The target was the vacuolar H+-transporting two-sector ATPase F subunit from Methanospirillum.

Target sequence: MKVALLASRRMVMGFLLGGVHRGYVCEDAEASRAHLDACLKDSDIGIILVTRTVASMIPDRIHDVKSSSDLIPVISVIPDVPEPGPFCTG

Starting antibody Fv, with heavy (H:) and light (L:) chains each numbered sequentially: VH: EVQLVESGGGLVQPGGSLRLSCAASGFNFDDSFIHWVRQAPGKGLEWVAVIVPDLGYTAYADSVKGRFTISADTSKNTAYLQMNSLRAEDTAVYYCARSTVEFEMAIDYWGQGTLVTVSS VL: DIQMTQSPSSLSASVGDRVTITCRASQDIDDLEAWYQQKPGKAPKLLIYSTDDLASGVPSRFSGSGSGTDFTLTISSLQPEDFATYYCQQKYNGRLTFGQGTKVEIK

In silico complex, binder last:
């Protein structure tokens, strides 16, 4: 089961080094919706992490997916990371 | 056009130090992952280290951790590999390489490499 | 330890042959792979990313497939310029791991 992150470029880059399986840069509503829909079609993804900023761009789509209780993966809305810190693996 | 130009390779004794440079151009350095990948003579590819230049996030292969330090100067679009406590098994061609999020960190551009020889 | 094992280590084939190279991860840690071609004295070149996406300018005779621990690179009709060593690559915890390489020689 894999974890995907929909977030800003800086957050995606840091989290990929931290071991998140998939990262998708979401800089506008169109990209955010397309990436979310792609994640929903990927049967390997069990958890989709969406930042508050990304969720605020596509609130109707997030609501639609969350209200569909028969579907995997789980969507979790998380805070945006406010500052870049050391985000190293190993 | 994307370019990565390595420099600083040479002959060094075991236990010595060497600093490699990678001058980058033709792309947004700050939005990229910059890697060092090495290849010992007649051998395969071995990933060494990665940096996110603007953010300073790094990761290292276990074989070099504690001995090598990757760094970047974003004002010069240049990455560095500081290699300390060098060993004979560190002898290789060292490639500077770029990856992006859009290609799932796959390396889409490589430099031509610089040779490091560690021998007594 | 995560290891990438390529098979075969080397092969010889004729122009026009279909060639398949396999890559096996020691465990299923990420299902996305890249493939690289390296000619003697040259830097590697990206062929395939995300398991089955062709990099820009790569001929359509190259294709990738796979999932889980088992991945393949296929050359549908081998050409003289395809003489090279091929490497698979996977990502785990932000670290990249390469297979040991497969040398393809043209008869």
């Amino acid at each position: 089961m894999k974890v995907a992150l929909l977030a800003s470029r800086r957050m995606v880059m840091g989290f990929l080094l931290g071991g998140v399986h998939r990262g998708y840069v979401c800089e506008d509503a169109e990209a955010s919706r397309a990436h979310l829909d792609a994640c929903l079609k990927d049967s390997d993804i069990g958890i989709i992490l969406v930042t508050r900023t990304v969720a605020s761009m596509i609130p109707d789509r997030i609501h639609d997916v969350k209200s569909s209780s028969d579907l995997i993966p789980v969507i979790s809305v998380i805070p945006d990371v406010p500052e870049p810190g050391p985000f190293c693996t190993g | 056009e994307v370019q990565l130009v390595e420099s600083g390779g040479g002959l060094v004794q075991p236990g010595g130090s060497l600093r490699l440079s990678c001058a980058a151009s033709g792309f947004n350095f700050d939005d990229s992952f910059i890697h060092w990948v090495r290849q010992a003579p007649g051998k395969g590819l071995e990933w060494v280290a990665v940096i996110v230049p603007d953010l300073g996030y790094t990761a290292y292969a276990d074989s070099v951790k504690g001995r090598f330090t990757i760094s970047a100067d974003t004002s010069k679009n240049t990455a560095y590999l500081q290699m300390n406590s060098l060993r004979a098994e560190d002898t290789a061609v060292y490639y500077c390489a770029r990856s992006t999020v859009e290609f799932e960190m796959a390396i889409d551009y490589w430099g031509q490499g610089t040779l490091v020889t560690v021998s007594s | 330890d995560i290891q990438m094992t390529q098979s075969p280590s080397s092969l010889s084939a004729s122009v026009g042959d279909r060639v398949t190279i396999t890559c096996r991860a020691s465990q299923d840690i990420d299902d996305l792979e890249a493939w690289y071609q390296q000619k003697p004295g040259k830097a590697p070149k990206l062929l395939i990313y995300s398991t089955d996406d062709l990099a820009s300018g790569v001929p359509s005779r190259f294709s990738g497939s796979g999932s889980g621990t088992d991945f393949t690179l296929t050359i549908s009709s081998l050409q003289p310029e395809d003489f090279a060593t091929y490497y698979c690559q996977q990502k785990y915890n932000g670290r990249l791991t390469f297979g040991q390489g497969t040398k393809v020689e043209i008869k």

All structures and binding effects described here were computed and would need experiments to confirm them.

## Design 1

With H:p.Val50Phe, H:p.Tyr57Asp, L:p.Ile29His and L:p.Leu32Asp, the modelled interface deteriorated sharply. H:Phe50 packed on target Leu17, but H:Asp57 lost the tyrosine's packing on target Gly14 and Phe87. L:Asp32 formed a salt bridge with target Arg22 while L:Asp31 lost its own, so the new charge apparently displaced an existing pairing. The starting antibody remained the parent.

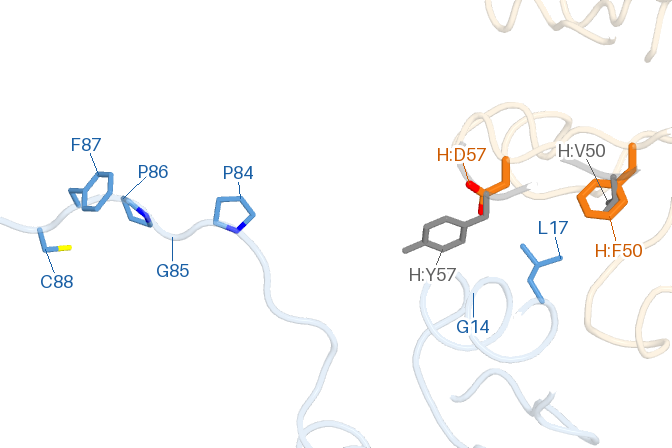
H:p.Tyr57Asp and H:p.Val50Phe near target Gly14, Leu17 and Phe87, with old side chains gray, new ones orange and target residues blue. Each close-up shows one of several predicted models, with close polar atoms joined by dashes; the text counts only contacts that most of the models share.

## Design 2

H:p.Ser32Tyr, H:p.Tyr57Gln and L:p.Asn93Ser left the modelled interface essentially level with the parent's. H:Gln57 hydrogen-bonded to the backbone of target Gly14, and L:Tyr92 to target His21. These polar gains may have offset the packing that H:Phe33 and H:Val52 lost on target Leu17. The parent was retained.

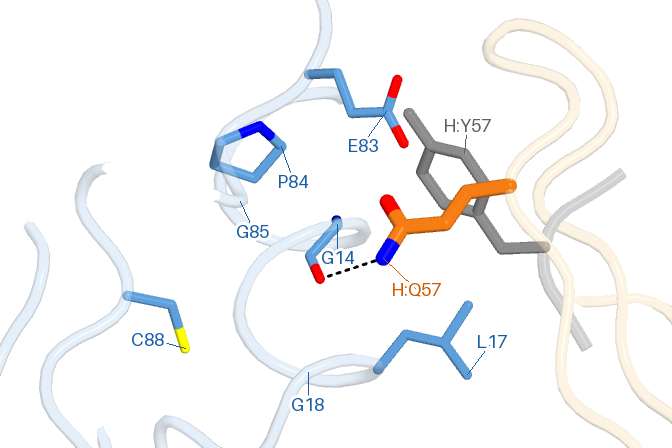
H:p.Tyr57Gln near target Gly14 and Leu17.

## Design 3

The design carrying H:p.Glu104Asn, L:p.Gly94Val and L:p.Arg95Ser was less likely to bind, by the model, and was dropped. None of these positions made firm contact before or after. The antibody nevertheless shifted, and L:Leu32 moved from target Arg22 to His21. A branched valine may have restricted a loop in which glycine allowed freedom.

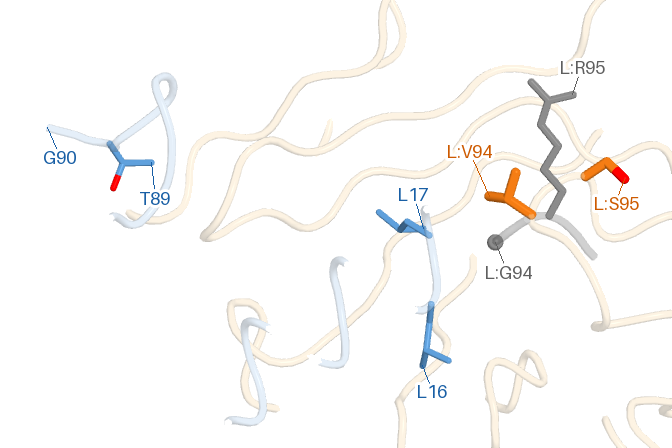
L:p.Gly94Val and L:p.Arg95Ser near target Leu16 and Leu17.

## Design 4

After H:p.Thr58Arg and L:p.Asn93Asp, the modelled interface deteriorated, and the parent stood. Both new charges only grazed the target and found no salt-bridge partner. The likelier cost was indirect: H:Val52, H:Val101 and L:Leu32 lost packing on target Met13, Val25 and Arg22, respectively.

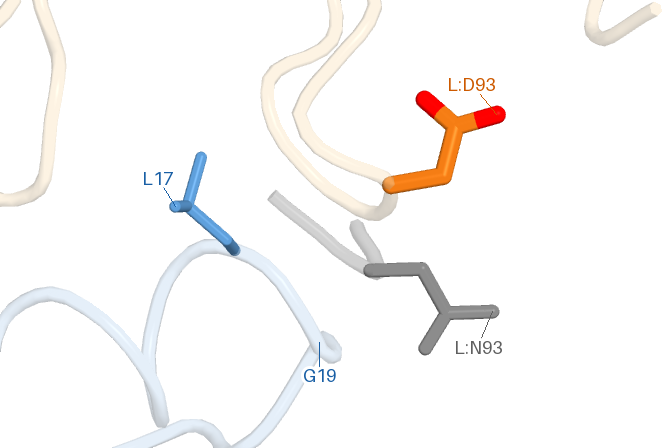
L:p.Asn93Asp near target Leu17 and Gly19.

## Design 5

H:p.Phe33Trp, H:p.Thr58Tyr, L:p.Asn93Leu and L:p.Arg95Glu made binding much less likely, by the model, and were discarded. In CDR-H1, H:Trp33 kept the phenylalanine's contacts with target Met13 and Leu17 and added Leu16. However, the antibody shifted, and H:Val52 lost both Met13 and Leu17. The larger ring may have crowded this hydrophobic patch.

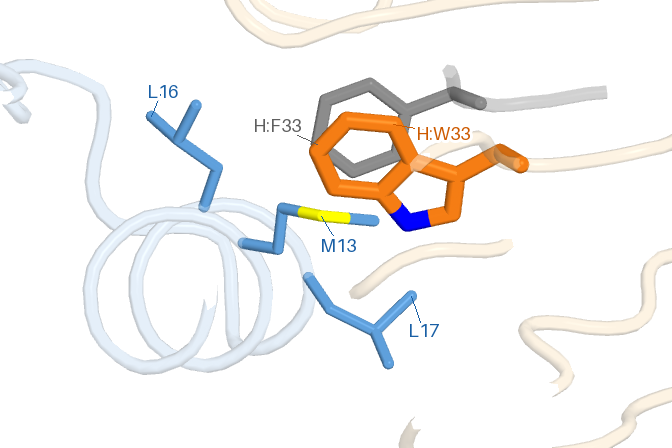
H:p.Phe33Trp beside target Met13, Leu16 and Leu17.

## Design 6

Combining H:p.Ser32Pro, H:p.Phe33Ser and L:p.Arg95Val caused the modelled interface to deteriorate severely. The antibody could not be placed reliably on the target. Serine was probably too small and polar to cover target Met13 and Leu17, although the adjacent proline could also have distorted CDR-H1. Nothing was carried forward.

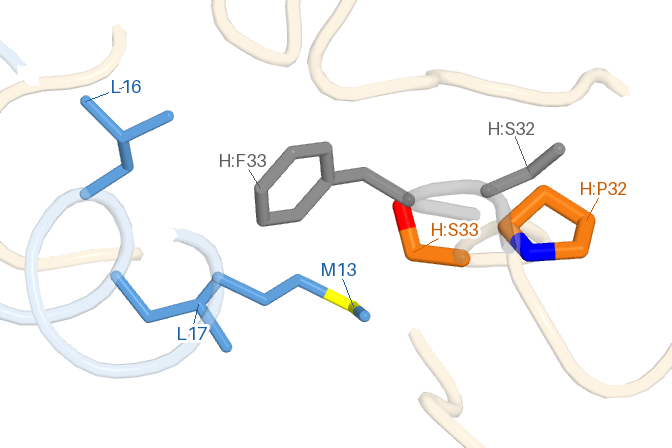
H:p.Phe33Ser and H:p.Ser32Pro with target Met13, Leu16 and Leu17.

## Design 7

With H:p.Phe33Gln and L:p.Asn93Thr, the antibody was far less likely to bind, by the model, and the parent was kept. Again, no dependable binding orientation emerged. Since L:Asn93 had made only glancing contacts, the more plausible cause was exchanging the aromatic ring for a polar amide at the hydrophobic patch.

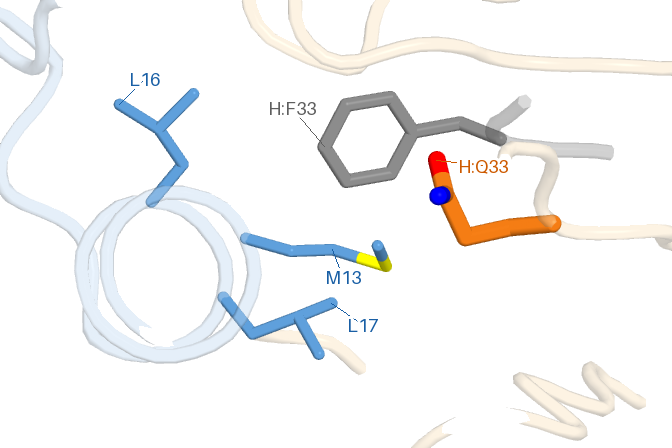
H:p.Phe33Gln with target Met13, Leu16 and Leu17.

## Design 8

H:p.Glu104Arg and L:p.Leu32Gly improved the modelled interface, and this design became the parent. In CDR-H3, the glutamate had only brushed target Arg22, whereas H:Arg104 packed on target Tyr24 despite the like charge of Arg22 nearby. L:Gly32 gave up the leucine's packing on Arg22, but the backbones of L:Ile29 and L:Asp30 gained hydrogen bonds with target Lys2 and Arg22. Removing the leucine may have let CDR-L1 settle against these strands.

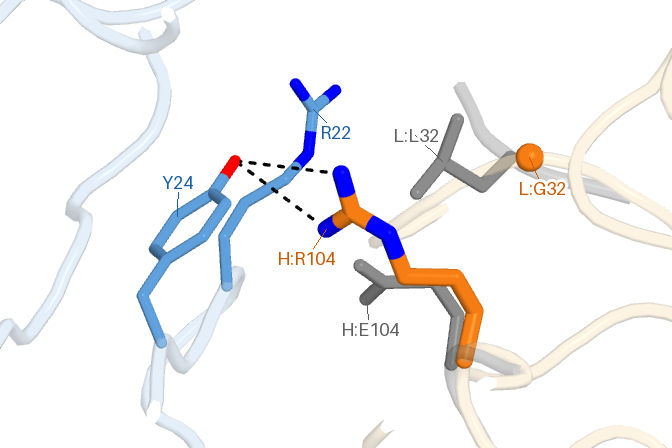
H:p.Glu104Arg and L:p.Leu32Gly near target Arg22 and Tyr24.

## Design 9

The modelled interface deteriorated markedly with H:p.Asp31Met and H:p.Arg104Leu, so neither was kept. H:Met31 spread across target Arg9, Arg10 and Met13, but removed a negative charge from beside the arginines. H:Leu104 packed on target Leu16 instead of Tyr24, while H:Val50 and H:Val52 lost target Leu17. The added hydrophobic contacts apparently did not compensate.

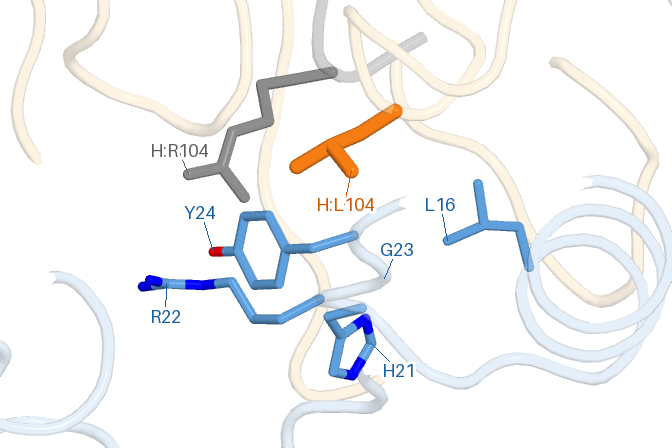
H:p.Arg104Leu near target Leu16, Arg22 and Tyr24.

## Design 10

H:p.Asp31Phe, H:p.Thr58Asp, H:p.Arg104Leu and L:p.Asp31Asn yielded a design much less likely to bind, by the model. H:Phe31 packed on target Arg9 and Met13, and H:Leu104 again abandoned target Tyr24 for Leu16. The neutral L:Asn31 also lost the aspartate's salt bridge with target Arg22, probably loosening the light chain's hold. Design 8 remained the parent.

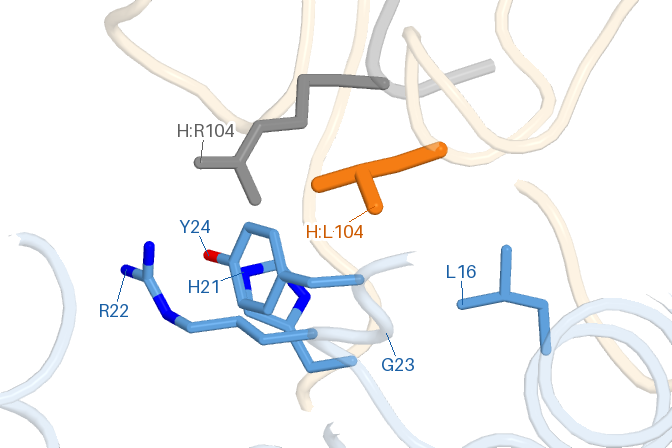
H:p.Arg104Leu with target Leu16, Arg22 and Tyr24.

## Design 11

With H:p.Ser32Tyr, H:p.Val52Ile and L:p.Tyr92Lys, the antibody was more likely to bind, by the model, and became the new parent. In CDR-H2, H:Ile52 packed on target Met13 and Leu17 as valine had, and its extra carbon may have filled the space better. H:Tyr32 only skimmed Met13, and L:Lys92 made no lasting contact. The unchanged contacts left the gain unexplained.

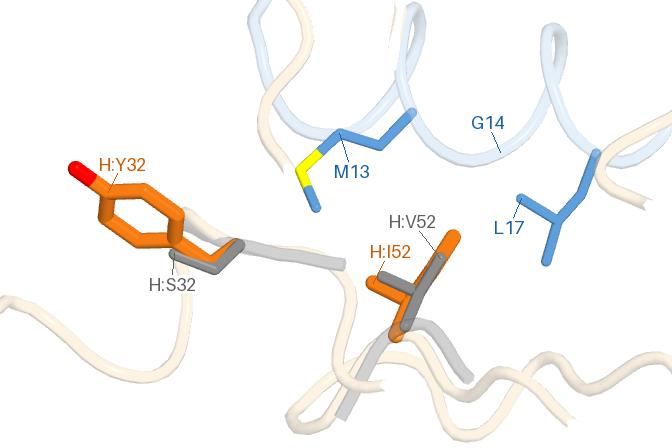
H:p.Val52Ile and H:p.Ser32Tyr near target Met13 and Leu17.

## Design 12

H:p.Tyr57Gln, L:p.Asp31Asn, L:p.Gly32Leu and L:p.Gly94Ile caused a large deterioration in the modelled interface and were dropped. L:Asn31 again forfeited the salt bridge with target Arg22, and the restored L:Leu32 found no stable contact. H:Gln57 and L:Ile94 both packed on target Leu17 while H:Phe33 lost it, suggesting competition for the same surface.

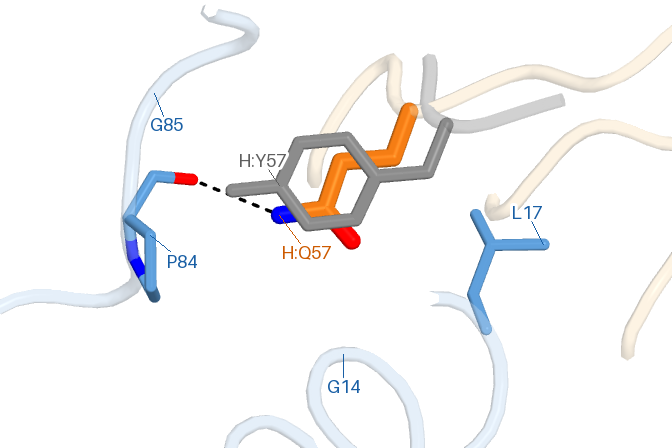
H:p.Tyr57Gln beside target Gly14 and Leu17.

## Design 13

Binding became far less likely, by the model, with H:p.Phe33Leu, H:p.Ile52Thr, H:p.Leu55Asp and L:p.Asp28Tyr. H:Leu33 kept target Met13 but lost Leu16 and Leu17, and H:Thr52 lost Met13. H:Asp55 gave up packing on target Arg10 and Pro84 without forming a salt bridge. The smaller or more polar side chains probably left the helix poorly covered. The parent was unchanged.

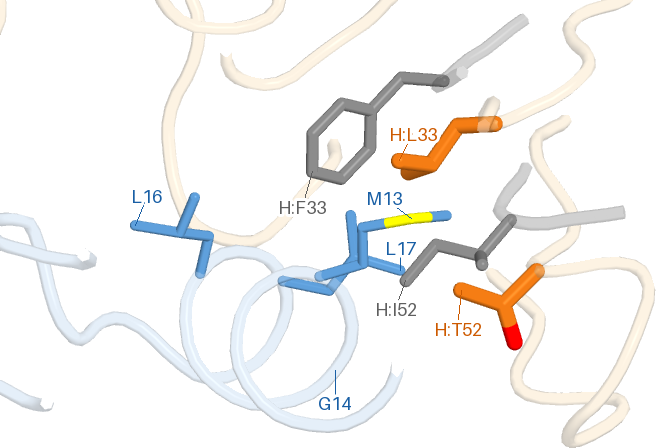
H:p.Phe33Leu and H:p.Ile52Thr beside target Met13, Leu16 and Leu17.

## Design 14

Under H:p.Asp30Gly, H:p.Asp31Asn, H:p.Val101Ile and L:p.Gly94Asp, the modelled interface deteriorated, and the parent was retained. H:Ile101 added target Met13 to the valine's contacts, and the backbones of H:Asn31 and L:Asp94 hydrogen-bonded to target Arg9 and Leu17, respectively. Against these gains, CDR-H2 lost packing on target Gly14 and Pro84. Removing negative charge near Arg9 may also have contributed.

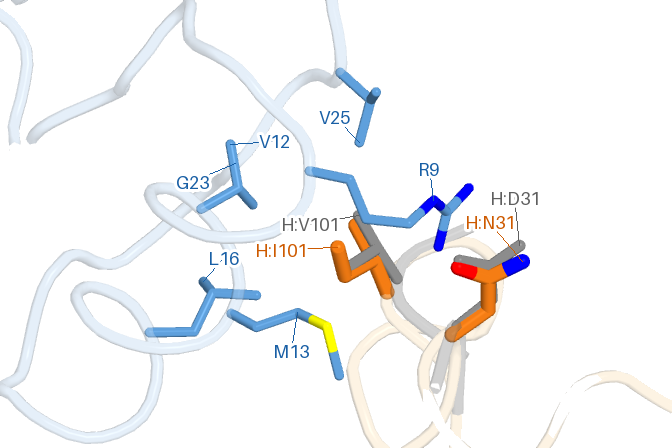
H:p.Val101Ile and H:p.Asp31Asn near target Arg9, Val12, Met13 and Leu16.

## Design 15

The modelled interface improved with H:p.Leu55Thr, H:p.Tyr57Gln, H:p.Thr100Ser and L:p.Glu33Leu, and all were kept. H:Thr55 still packed on target Arg10, H:Gln57 made lighter contact than the tyrosine, and H:Ser100 and L:Leu33 had no steady partners. The gains lay elsewhere: H:Arg104 and L:Lys91 hydrogen-bonded to the backbones of target Gly23 and His21, and L:Asp28 formed a salt bridge with target Lys2. H:Arg104 also lost its close approach to target Arg22, presumably easing repulsion. No single replacement could be credited.

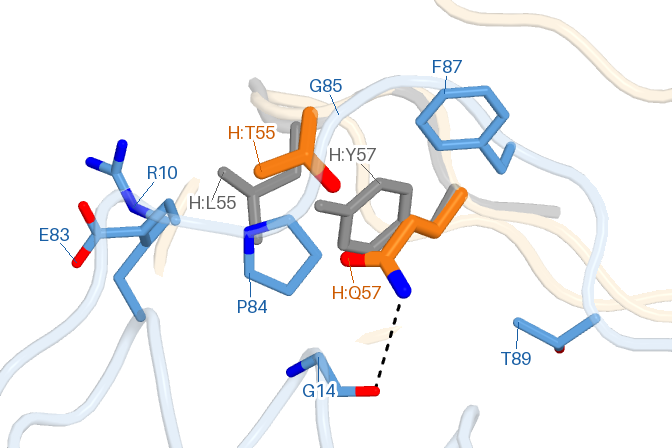
H:p.Tyr57Gln and H:p.Leu55Thr near target Arg10, Gly14 and Pro84.

## Overall result

Design 15 was the best, combining the replacements of designs 8, 11 and 15. By the model, it was far more likely to bind than the starting antibody, and its interface was predicted with confidence.

Final sequence: VH: EVQLVESGGGLVQPGGSLRLSCAASGFNFDDYFIHWVRQAPGKGLEWVAVIIPDTGQTAYADSVKGRFTISADTSKNTAYLQMNSLRAEDTAVYYCARSSVEFRMAIDYWGQGTLVTVSS VL: DIQMTQSPSSLSASVGDRVTITCRASQDIDDGLAWYQQKPGKAPKLLIYSTDDLASGVPSRFSGSGSGTDFTLTISSLQPEDFATYYCQQKKNGRLTFGQGTKVEIK

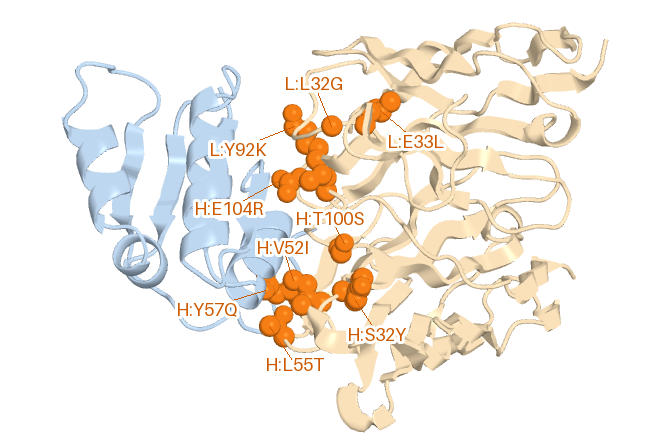
The final complex, with the target pale blue, the antibody pale orange and side chains that differ from the start as orange spheres.

## What the predictions favored

Because replacements came in groups, these preferences were inferred. The predictions favored close hydrophobic cover of the target helix: H:Phe33, H:Val50 and H:Ile52 over Met13, Leu16 and Leu17, with H:Met105 on Leu16 and H:Val101 on Val12 and the neighboring strand's Val25. Every design replacing H:Phe33, whether with a larger, smaller or polar residue, fared far worse.

Around this patch, they favored acidic partners for the target's basic residues: H:Asp31 and H:Glu102 for Arg9, H:Asp54 for Arg10, L:Asp28 for Lys2 and L:Asp31 for Arg22. They also favored the long H:Arg104, reaching target Tyr24 and the Gly23 backbone, and side-chain-free L:Gly32 and L:Gly94 in loops that made backbone hydrogen bonds. H:Tyr57 did not need to stay aromatic.

The changes to avoid, on these predictions, were removing the charge of H:Asp31 or L:Asp31, placing leucine at H:104, enlarging L:Gly94, and adding contacts that displaced the existing packing on target Met13 and Leu17.